Fitting a nanobody to a TfoX/Sxy family protein: a run of CDR3-centered variants

The target is a TfoX/Sxy family protein from Alphaproteobacteria, a family best known for its link to natural competence in bacteria. The sequence used may be one domain of it.

Target: MMTSSQTAYADVLERYRELVADTAGEKVKGKASPNTSMNGNMFSFLDKTGTLCIRLSEEDRAAFAADFEAGPVVQYGAVMKEYVSVPLQVLADPDALGGWFARSLAHAQSLPAKATRKK

The binder is a nanobody, numbered here sequentially along the chain rather than by an antibody scheme.

Starting nanobody: QVQLQESGGGLVQAGGSLRLSCAASGHTFSIYGMGWFRQAPGKEREFVGAIDSDGDETSYADSVKDRFTISRDNAKNTVYLEMNNLKPEDTAVYYCAAARGDIPQLLFRDNYDYWGQGTQVTVSS

This is the structural model for those sequences.
Amino acid sequence: MMTSSQTAYADVLERYRELVADTAGEKVKGKASPNTSMNGNMFSFLDKTGTLCIRLSEEDRAAFAADFEAGPVVQYGAVMKEYVSVPLQVLADPDALGGWFARSLAHAQSLPAKATRKK
Amino acid sequence: QVQLQESGGGLVQAGGSLRLSCAASGHTFSIYGMGWFRQAPGKEREFVGAIDSDGDETSYADSVKDRFTISRDNAKNTVYLEMNNLKPEDTAVYYCAAARGDIPQLLFRDNYDYWGQGTQVTVSS
Repeated sequence: MMTSSQTAYADVLERYRELVADTAGEKVKGKASPNTSMNGNMFSFLDKTGTLCIRLSEEDRAAFAADFEAGPVVQYGAVMKEYVSVPLQVLADPDALGGWFARSLAHAQSLPAKATRKK
Repeated sequence: QVQLQESGGGLVQAGGSLRLSCAASGHTFSIYGMGWFRQAPGKEREFVGAIDSDGDETSYADSVKDRFTISRDNAKNTVYLEMNNLKPEDTAVYYCAAARGDIPQLLFRDNYDYWGQGTQVTVSS
């Protein structure tokens, strides 16, 4: 049981790192909670179960839901309204995954810069 | 370097209220988002709520939504957790924490760099 989950996690983490390097030219941040941000806005993360979650615009979330059964993403008991979980069939398809990840990045780029730069 | 110290915990009857405070010292408090977490015996530390560095956005766990309110006073380097309509399942050690980043990042306990020592809240039935 745990061995199967650990094997799946390692595979997903490696694919996530490759995806981020290929798409954004950036690196995954975080040791226990791998994630990516653009201008202080987080737009993707890998949860503790190995599920990749990406932030999308409302329009792109609707398009994602039309092709996949995607429920709300919940982390530590809080609903992450702008996020969707990426199903295994998309994770296994580098072109589809790259496309959705690029939409996520573009959405993050459109958001106002946040966090440490505001005074 | 940020140092955090919680206060305001105690024993309260179900349906009651408490306000926790978290005093911060060290470098610029206003660049940090702040979170409240809680840990019951034998359980992992769980997210309660978070507030961004300028106080514009907040987020809460569903279990405490509409009962708990986070606020901050950057002039006093203090963040607050106002807890109303307390239930026995709210019994836990409550921790404040600080991190750089926005609300999505502030939902993950692993993204926090600084933690207080915790204050006990006990809700009796």

The site poses a mixed chemical problem. Target strands offer a greasy patch around M42 and F45, continued by Y76, A78 and M80 on a neighboring loop. Around it lie polar residues such as N35 and S37, and basic ones: K48, R55, K114, R117 and K118. A binder has to bury hydrophobic side chains in the middle while answering positive charge at the rim. In the starting model, CDR3 does most of this: L107 and F108 cover the greasy patch, Q105 hydrogen-bonds to S37 and packs on M42, and D102 lies against K114. E57 in CDR2 forms a salt bridge with K114. Both the structures and the binding effects are computed, the latter judged by a model's score for the interface; nothing here is measured.

1. The first variant is I103P/Q105Y/D110E, all in CDR3. In the starting design I103 has no steady contact with the target, Q105 hydrogen-bonds to S37 and packs on M42, and D110 packs on A32. Predicted binding is improved, and this variant becomes the incumbent. Y105 gives up the S37 hydrogen bond but packs on N35 and M42. E110 now packs on A32 and S33 and hydrogen-bonds to Y76, while P103 still touches nothing steadily. Elsewhere, D52 gains a salt bridge with K114. The longer acid at 110 probably reaches more of the target, but the three swaps came together and cannot be ranked.

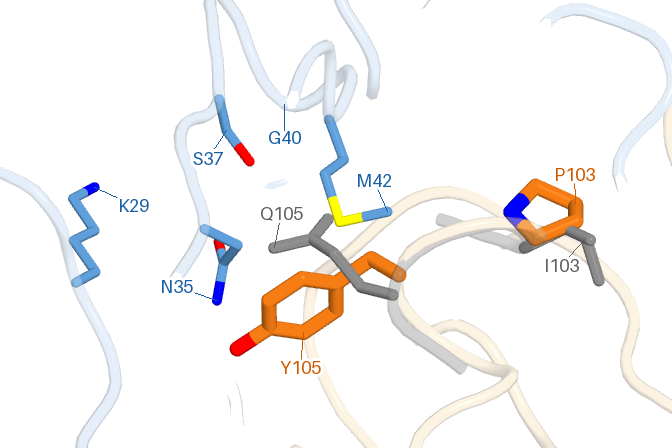
Close-up of Q105Y and I103P with target residues K29, N35, S37, G40 and M42; the old side chains are gray, the new ones orange and the target's residues blue. Dashes in these pictures mark polar contacts in a single prediction; the text counts only contacts that most of the models share.

2. Next comes S30W/I31A/G101A. In the incumbent, S30 in CDR1 has no steady contact, I31 grazes A115, T116, R117 and K118, and G101 in CDR3 lightly meets G40. The predicted effect is strongly negative, so the incumbent stays. The model finds no binding pose it trusts, which leaves no new contacts to read. Tryptophan at 30 is the largest change in size and may be disruptive, but the trio does not show which swap is at fault.

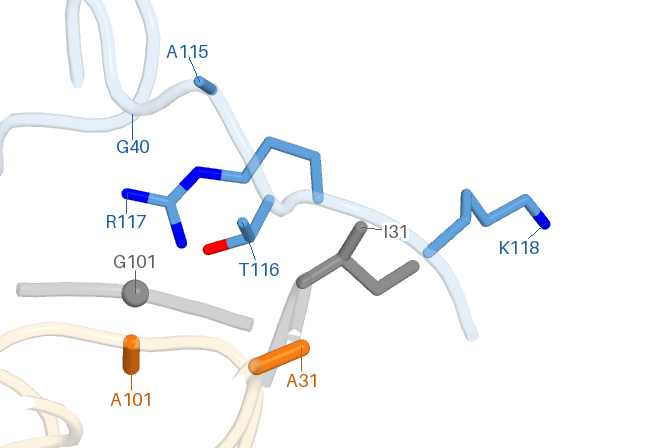
Close-up of I31A and G101A with target residues G40, A115, T116, R117 and K118.

3. I31L is tried alone. I31 makes only light contact with the target's A115, T116, R117 and K118. By the score, predicted binding is essentially unchanged, and the incumbent is kept. L31 grazes R117 only. Leucine and isoleucine are similar in size and greasiness, which probably explains why so little changes at this loosely held edge.

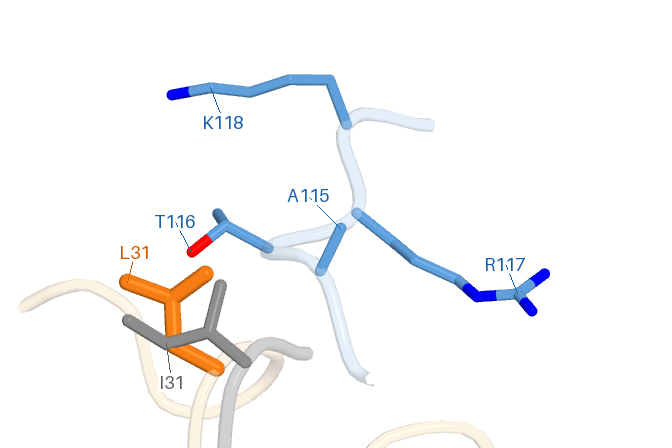
Close-up of I31L with target residues A115, T116, R117 and K118.

4. H27E/S53V/N111L spreads its swaps over three loops. H27 in CDR1 has no steady contact, S53 in CDR2 brushes A115, and N111 in CDR3 lies lightly against S33 and N35. This variant is far inferior by the score and is dropped. No trustworthy pose emerges. Leucine at 111 replaces a polar side chain beside two polar target residues, a plausible mismatch, though any of the three swaps could be responsible.

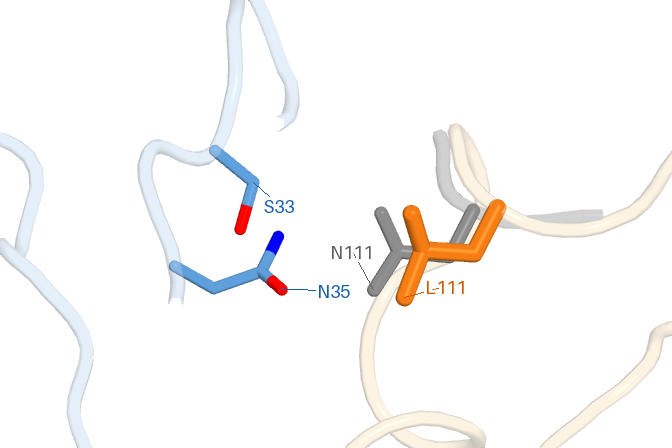
Close-up of N111L, the variant laid onto the earlier design's pose, with target residues S33 and N35.

5. G101R changes a single CDR3 residue. G101 has no side chain and only just meets the target's G40. The swap is expected to hurt badly, and the incumbent holds. The model no longer places the binder with confidence. Arginine is long and bulky, so the likely problem is a lack of room where the loop passes close to the target.

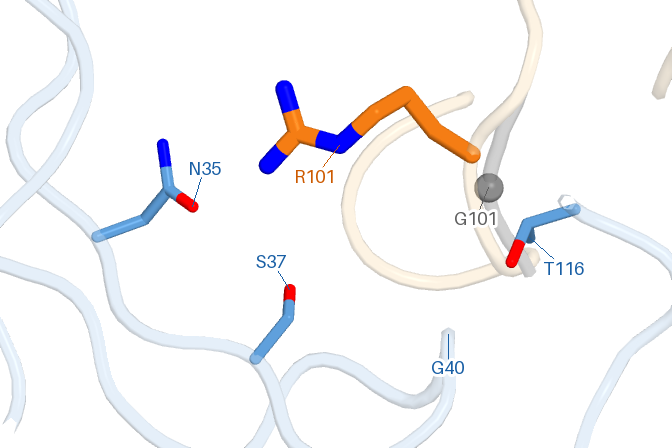
Close-up of G101R, the variant laid onto the earlier design's pose, with target residues N35, S37, G40 and T116.

6. D52P/S53G/E110L touches CDR2 twice and CDR3 once. D52 forms a salt bridge with K114, S53 brushes A115, and E110 packs on A32 and S33 while hydrogen-bonding to Y76. Predicted binding is much weaker, and the variant is not carried forward. Its pose is too uncertain to interpret. Two acids are lost at once, including the partner of K114, which may well matter, but the swaps are not separated.

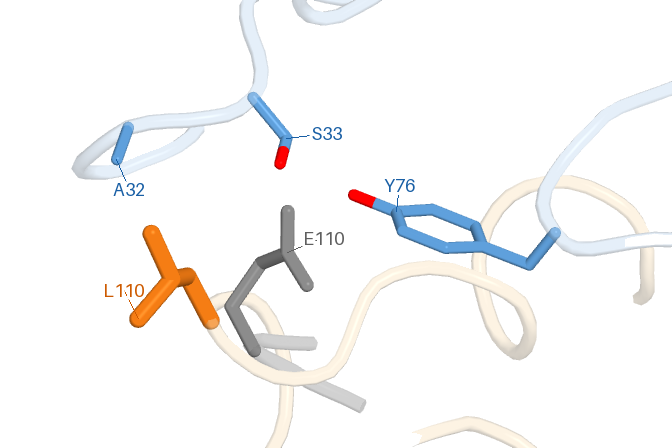
Close-up of E110L with target residues A32, S33 and Y76.

7. I31L returns in I31L/D102L/Y105R. I31 still makes only slight contact. D102 is busy: it packs on N41 and K114, forms a salt bridge with R55, and its side chain hydrogen-bonds to the backbone of M42. Y105 packs on N35 and M42. The predicted effect is strongly negative, and the incumbent remains. No reliable pose is left. Since I31L alone made no real difference in this same incumbent, suspicion falls on the CDR3 swaps, perhaps on the loss of the acid facing R55 and K114.

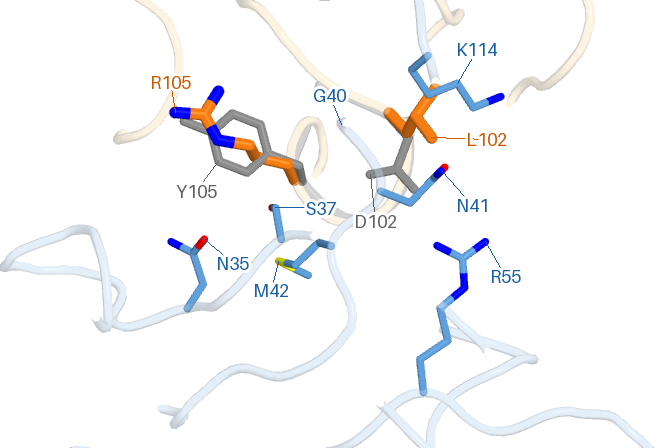
Close-up of D102L and Y105R, the variant laid onto the earlier design's pose, with target residues N35, S37, G40, N41, M42, R55 and K114.

8. P104A is a single swap in CDR3, at a proline that packs on the target's Y83. Predicted binding is stronger, and the variant becomes the new incumbent. A104 keeps Y83 and adds M42. Y105 now hydrogen-bonds to K29 and packs on S37 instead of N35, and the side chain of E110 hydrogen-bonds to the backbone of K31, while E57 loses its salt bridge with K114. Alanine is smaller and less rigid than proline, which may let the loop settle closer.

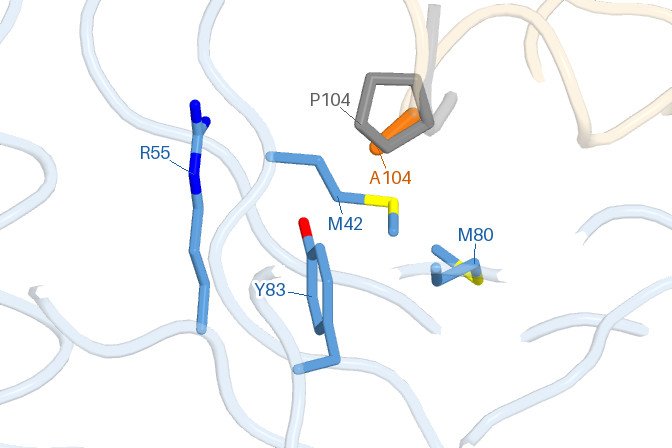
Close-up of P104A with target residues M42, R55, M80 and Y83.

9. D102I tests position 102 by itself. Here D102 pairs with G40 backbone to backbone, packs on N41 and K114, forms a salt bridge with R55, and reaches the backbone of M42 with its side chain. The swap is expected to hurt severely, and the incumbent stands. The model cannot settle on a pose. Isoleucine has no charge to offer R55 or K114, the probable reason for the loss.

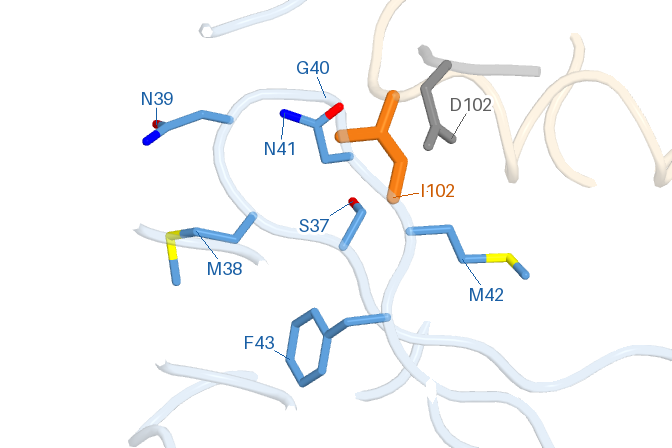
Close-up of D102I, the variant laid onto the earlier design's pose, with target residues S37, M38, N39, G40, N41, M42 and F43.

10. I31F/G101I/L107F makes three side chains larger. I31 has no steady contact at this stage, G101 lightly meets G40, K114 and A115, and L107 packs on A78 and M80. By the score this variant is far inferior, so nothing is carried forward. Confidence in the pose is gone. Crowding is the natural suspect, though the trio leaves open where it occurs.

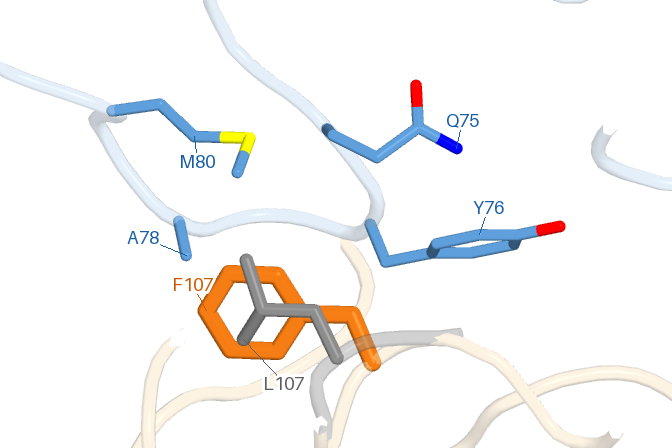
Close-up of L107F with target residues Q75, Y76, A78 and M80.

11. G101L is tried alone, at the glycine that just meets G40, K114 and A115. Predicted binding is sharply reduced, and the incumbent is retained. Again no dependable pose appears. Leucine is uncharged, so charge cannot be the trouble here; as with arginine, added bulk is the likelier cause.

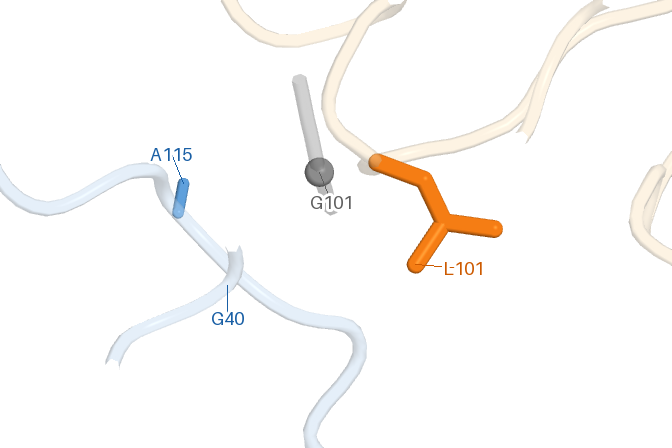
Close-up of G101L with target residues G40 and A115.

12. R100D reverses a charge in CDR3. R100 packs on A115, and its side chain hydrogen-bonds to that residue's backbone. Predicted binding is much weaker, and the variant is set aside. Yet its contacts look reasonable: D100 forms a salt bridge with R117, packs on T116 and R117, and hydrogen-bonds through its side chain to the backbone of T116. D62 no longer packs on G77, a small loss. The contacts do not explain so large a drop.

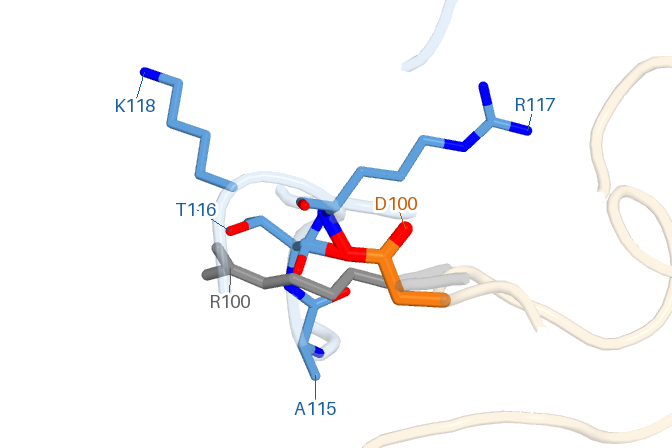
Close-up of R100D with target residues A115, T116, R117 and K118.

13. L107V trims a CDR3 side chain that packs on A78 and M80. Predicted binding is improved, and this variant takes over as the incumbent. V107 keeps both contacts and adds Q75 and Y76. Around it, E57 regains its salt bridge with K114 and Y105 packs on N35 again; F47 moves from Y76 to A78, while D62 loses its packing on G77 and R100 its packing on A115. Valine is still greasy but smaller, and probably fits this patch more closely.

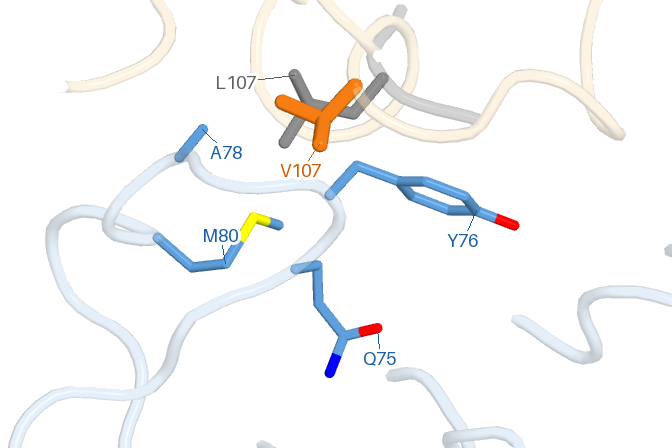
Close-up of L107V with target residues Q75, Y76, A78 and M80.

14. I31L/G33A/V107F combines two CDR1 swaps with one in CDR3. I31 now packs on T116, G33 has no steady contact, and V107 packs on Q75, Y76, A78 and M80. The variant is far inferior by the score, and the incumbent stays in place. The model offers no pose worth reading. Phenylalanine may be too large for the space valine fills, but G33A could also contribute.

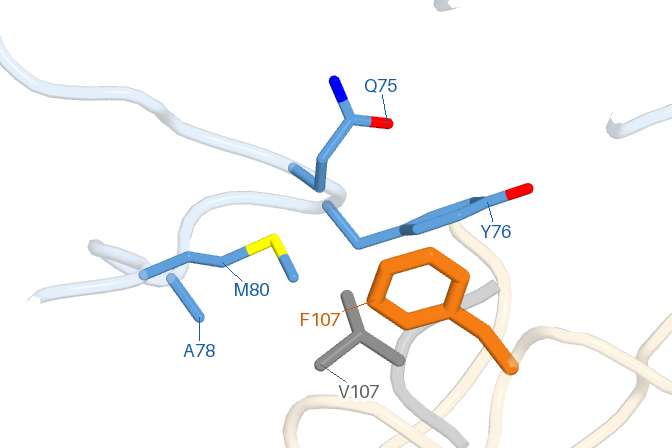
Close-up of V107F with target residues Q75, Y76, A78 and M80.

15. R100Y exchanges a charged side chain for an aromatic one. R100 now makes only light contact with T116 and R117. The predicted effect is strongly negative, and the incumbent is unchanged. The binder sits differently on the target, with Y100 packed on M42. An aromatic ring is drawn to greasy surfaces, so tyrosine may favor this competing arrangement.

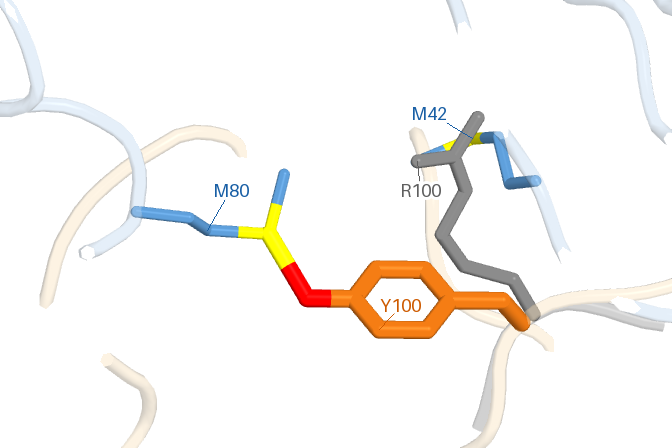
Close-up of R100Y, the old binder laid onto the new pose, with target residues M42 and M80.

16. D52N/R100E/V107F alters CDR2 and CDR3 together. D52 forms a salt bridge with K114, R100 lightly meets T116 and R117, and V107 packs on Q75, Y76, A78 and M80. Predicted binding is drastically reduced, and the swaps are discarded. No credible pose survives. Asparagine cannot form the salt bridge with K114, one likely cost among three that are not isolated.

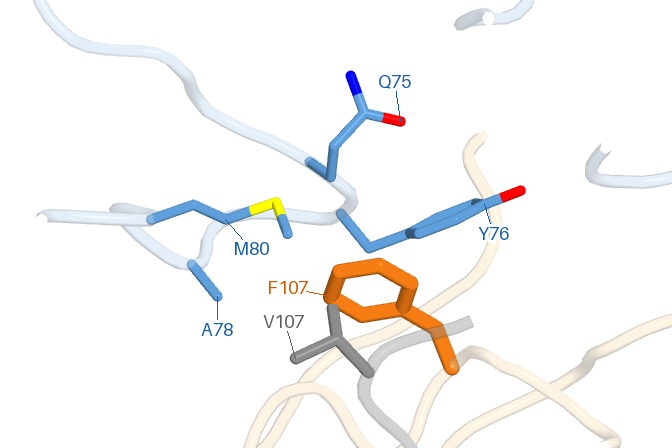
Close-up of V107F with target residues Q75, Y76, A78 and M80.

17. F108Y adds a single hydroxyl group. F108 packs on M42, F45, Q75, Y76 and M80, the broadest greasy contact in CDR3. The swap is expected to hurt greatly, and the incumbent is kept. The model loses its confident pose. The likely cause is a polar group placed among mostly hydrophobic neighbors.

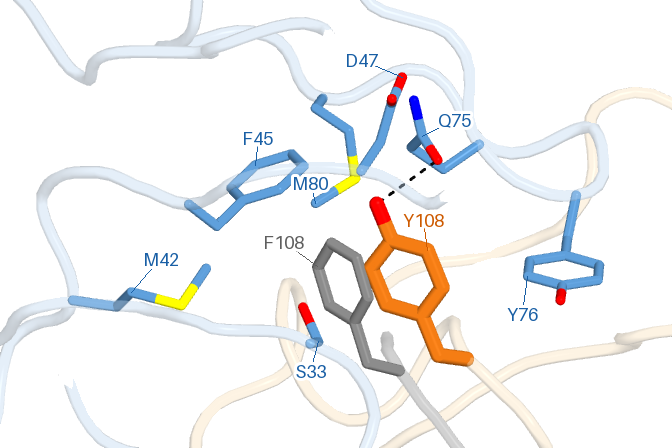
Close-up of F108Y with target residues S33, M42, F45, D47, Q75, Y76 and M80.

The best design overall is therefore the L107V variant of paragraph 13. It carries I103P/P104A/Q105Y/L107V/D110E relative to the start, and its predicted binding is far stronger, with moderate confidence in the modelled interface.

Final nanobody: QVQLQESGGGLVQAGGSLRLSCAASGHTFSIYGMGWFRQAPGKEREFVGAIDSDGDETSYADSVKDRFTISRDNAKNTVYLEMNNLKPEDTAVYYCAAARGDPAYLVFRENYDYWGQGTQVTVSS

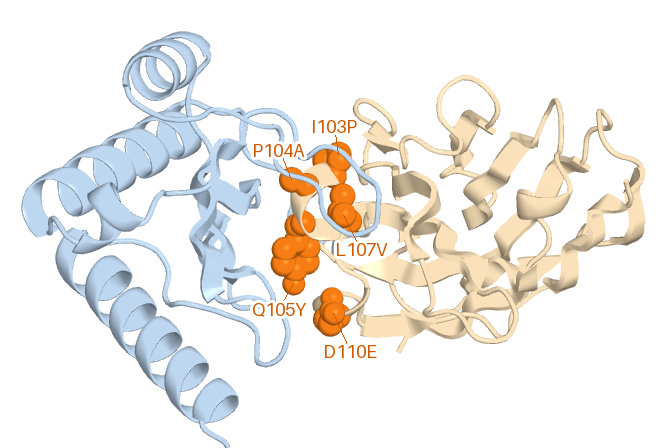
The whole final complex, with the target in pale blue, the binder in pale orange, and the side chains that differ from the start as orange spheres.

What this target wants from a binder

The predictions favor a CDR3 that is greasy in the center and acidic toward the target's basic residues. F108 anchors the center on M42, F45, Y76 and M80, and even tyrosine is too polar a substitute there. Beside it, position 107 wants a compact hydrophobic residue: valine outranks leucine, and phenylalanine appears only in failing combinations. At 104, small alanine is preferred to proline. Tyrosine at 105 packs on N35 and M42, but it arrived with two other swaps, so its own share is unknown.

Acids answer the positive charge. D102, facing R55 and K114, is the clearest case, since isoleucine alone is predicted to ruin binding. D52 and E57 both pair with K114 in the final model; D52 was changed only in failing groups and E57 never. E110 meets K48 and Y76, though its benefit over aspartate was not isolated.

The predictions warn against any side chain at 101, where arginine and leucine each fail alone and alanine and isoleucine fail in company. They also favor keeping R100: aspartate and tyrosine fail alone and glutamate fails in a group, for reasons the contacts leave partly unexplained. Position 31 tolerates leucine without gain. R109 sits near K48 with like charge and was never varied, so it remains an open question.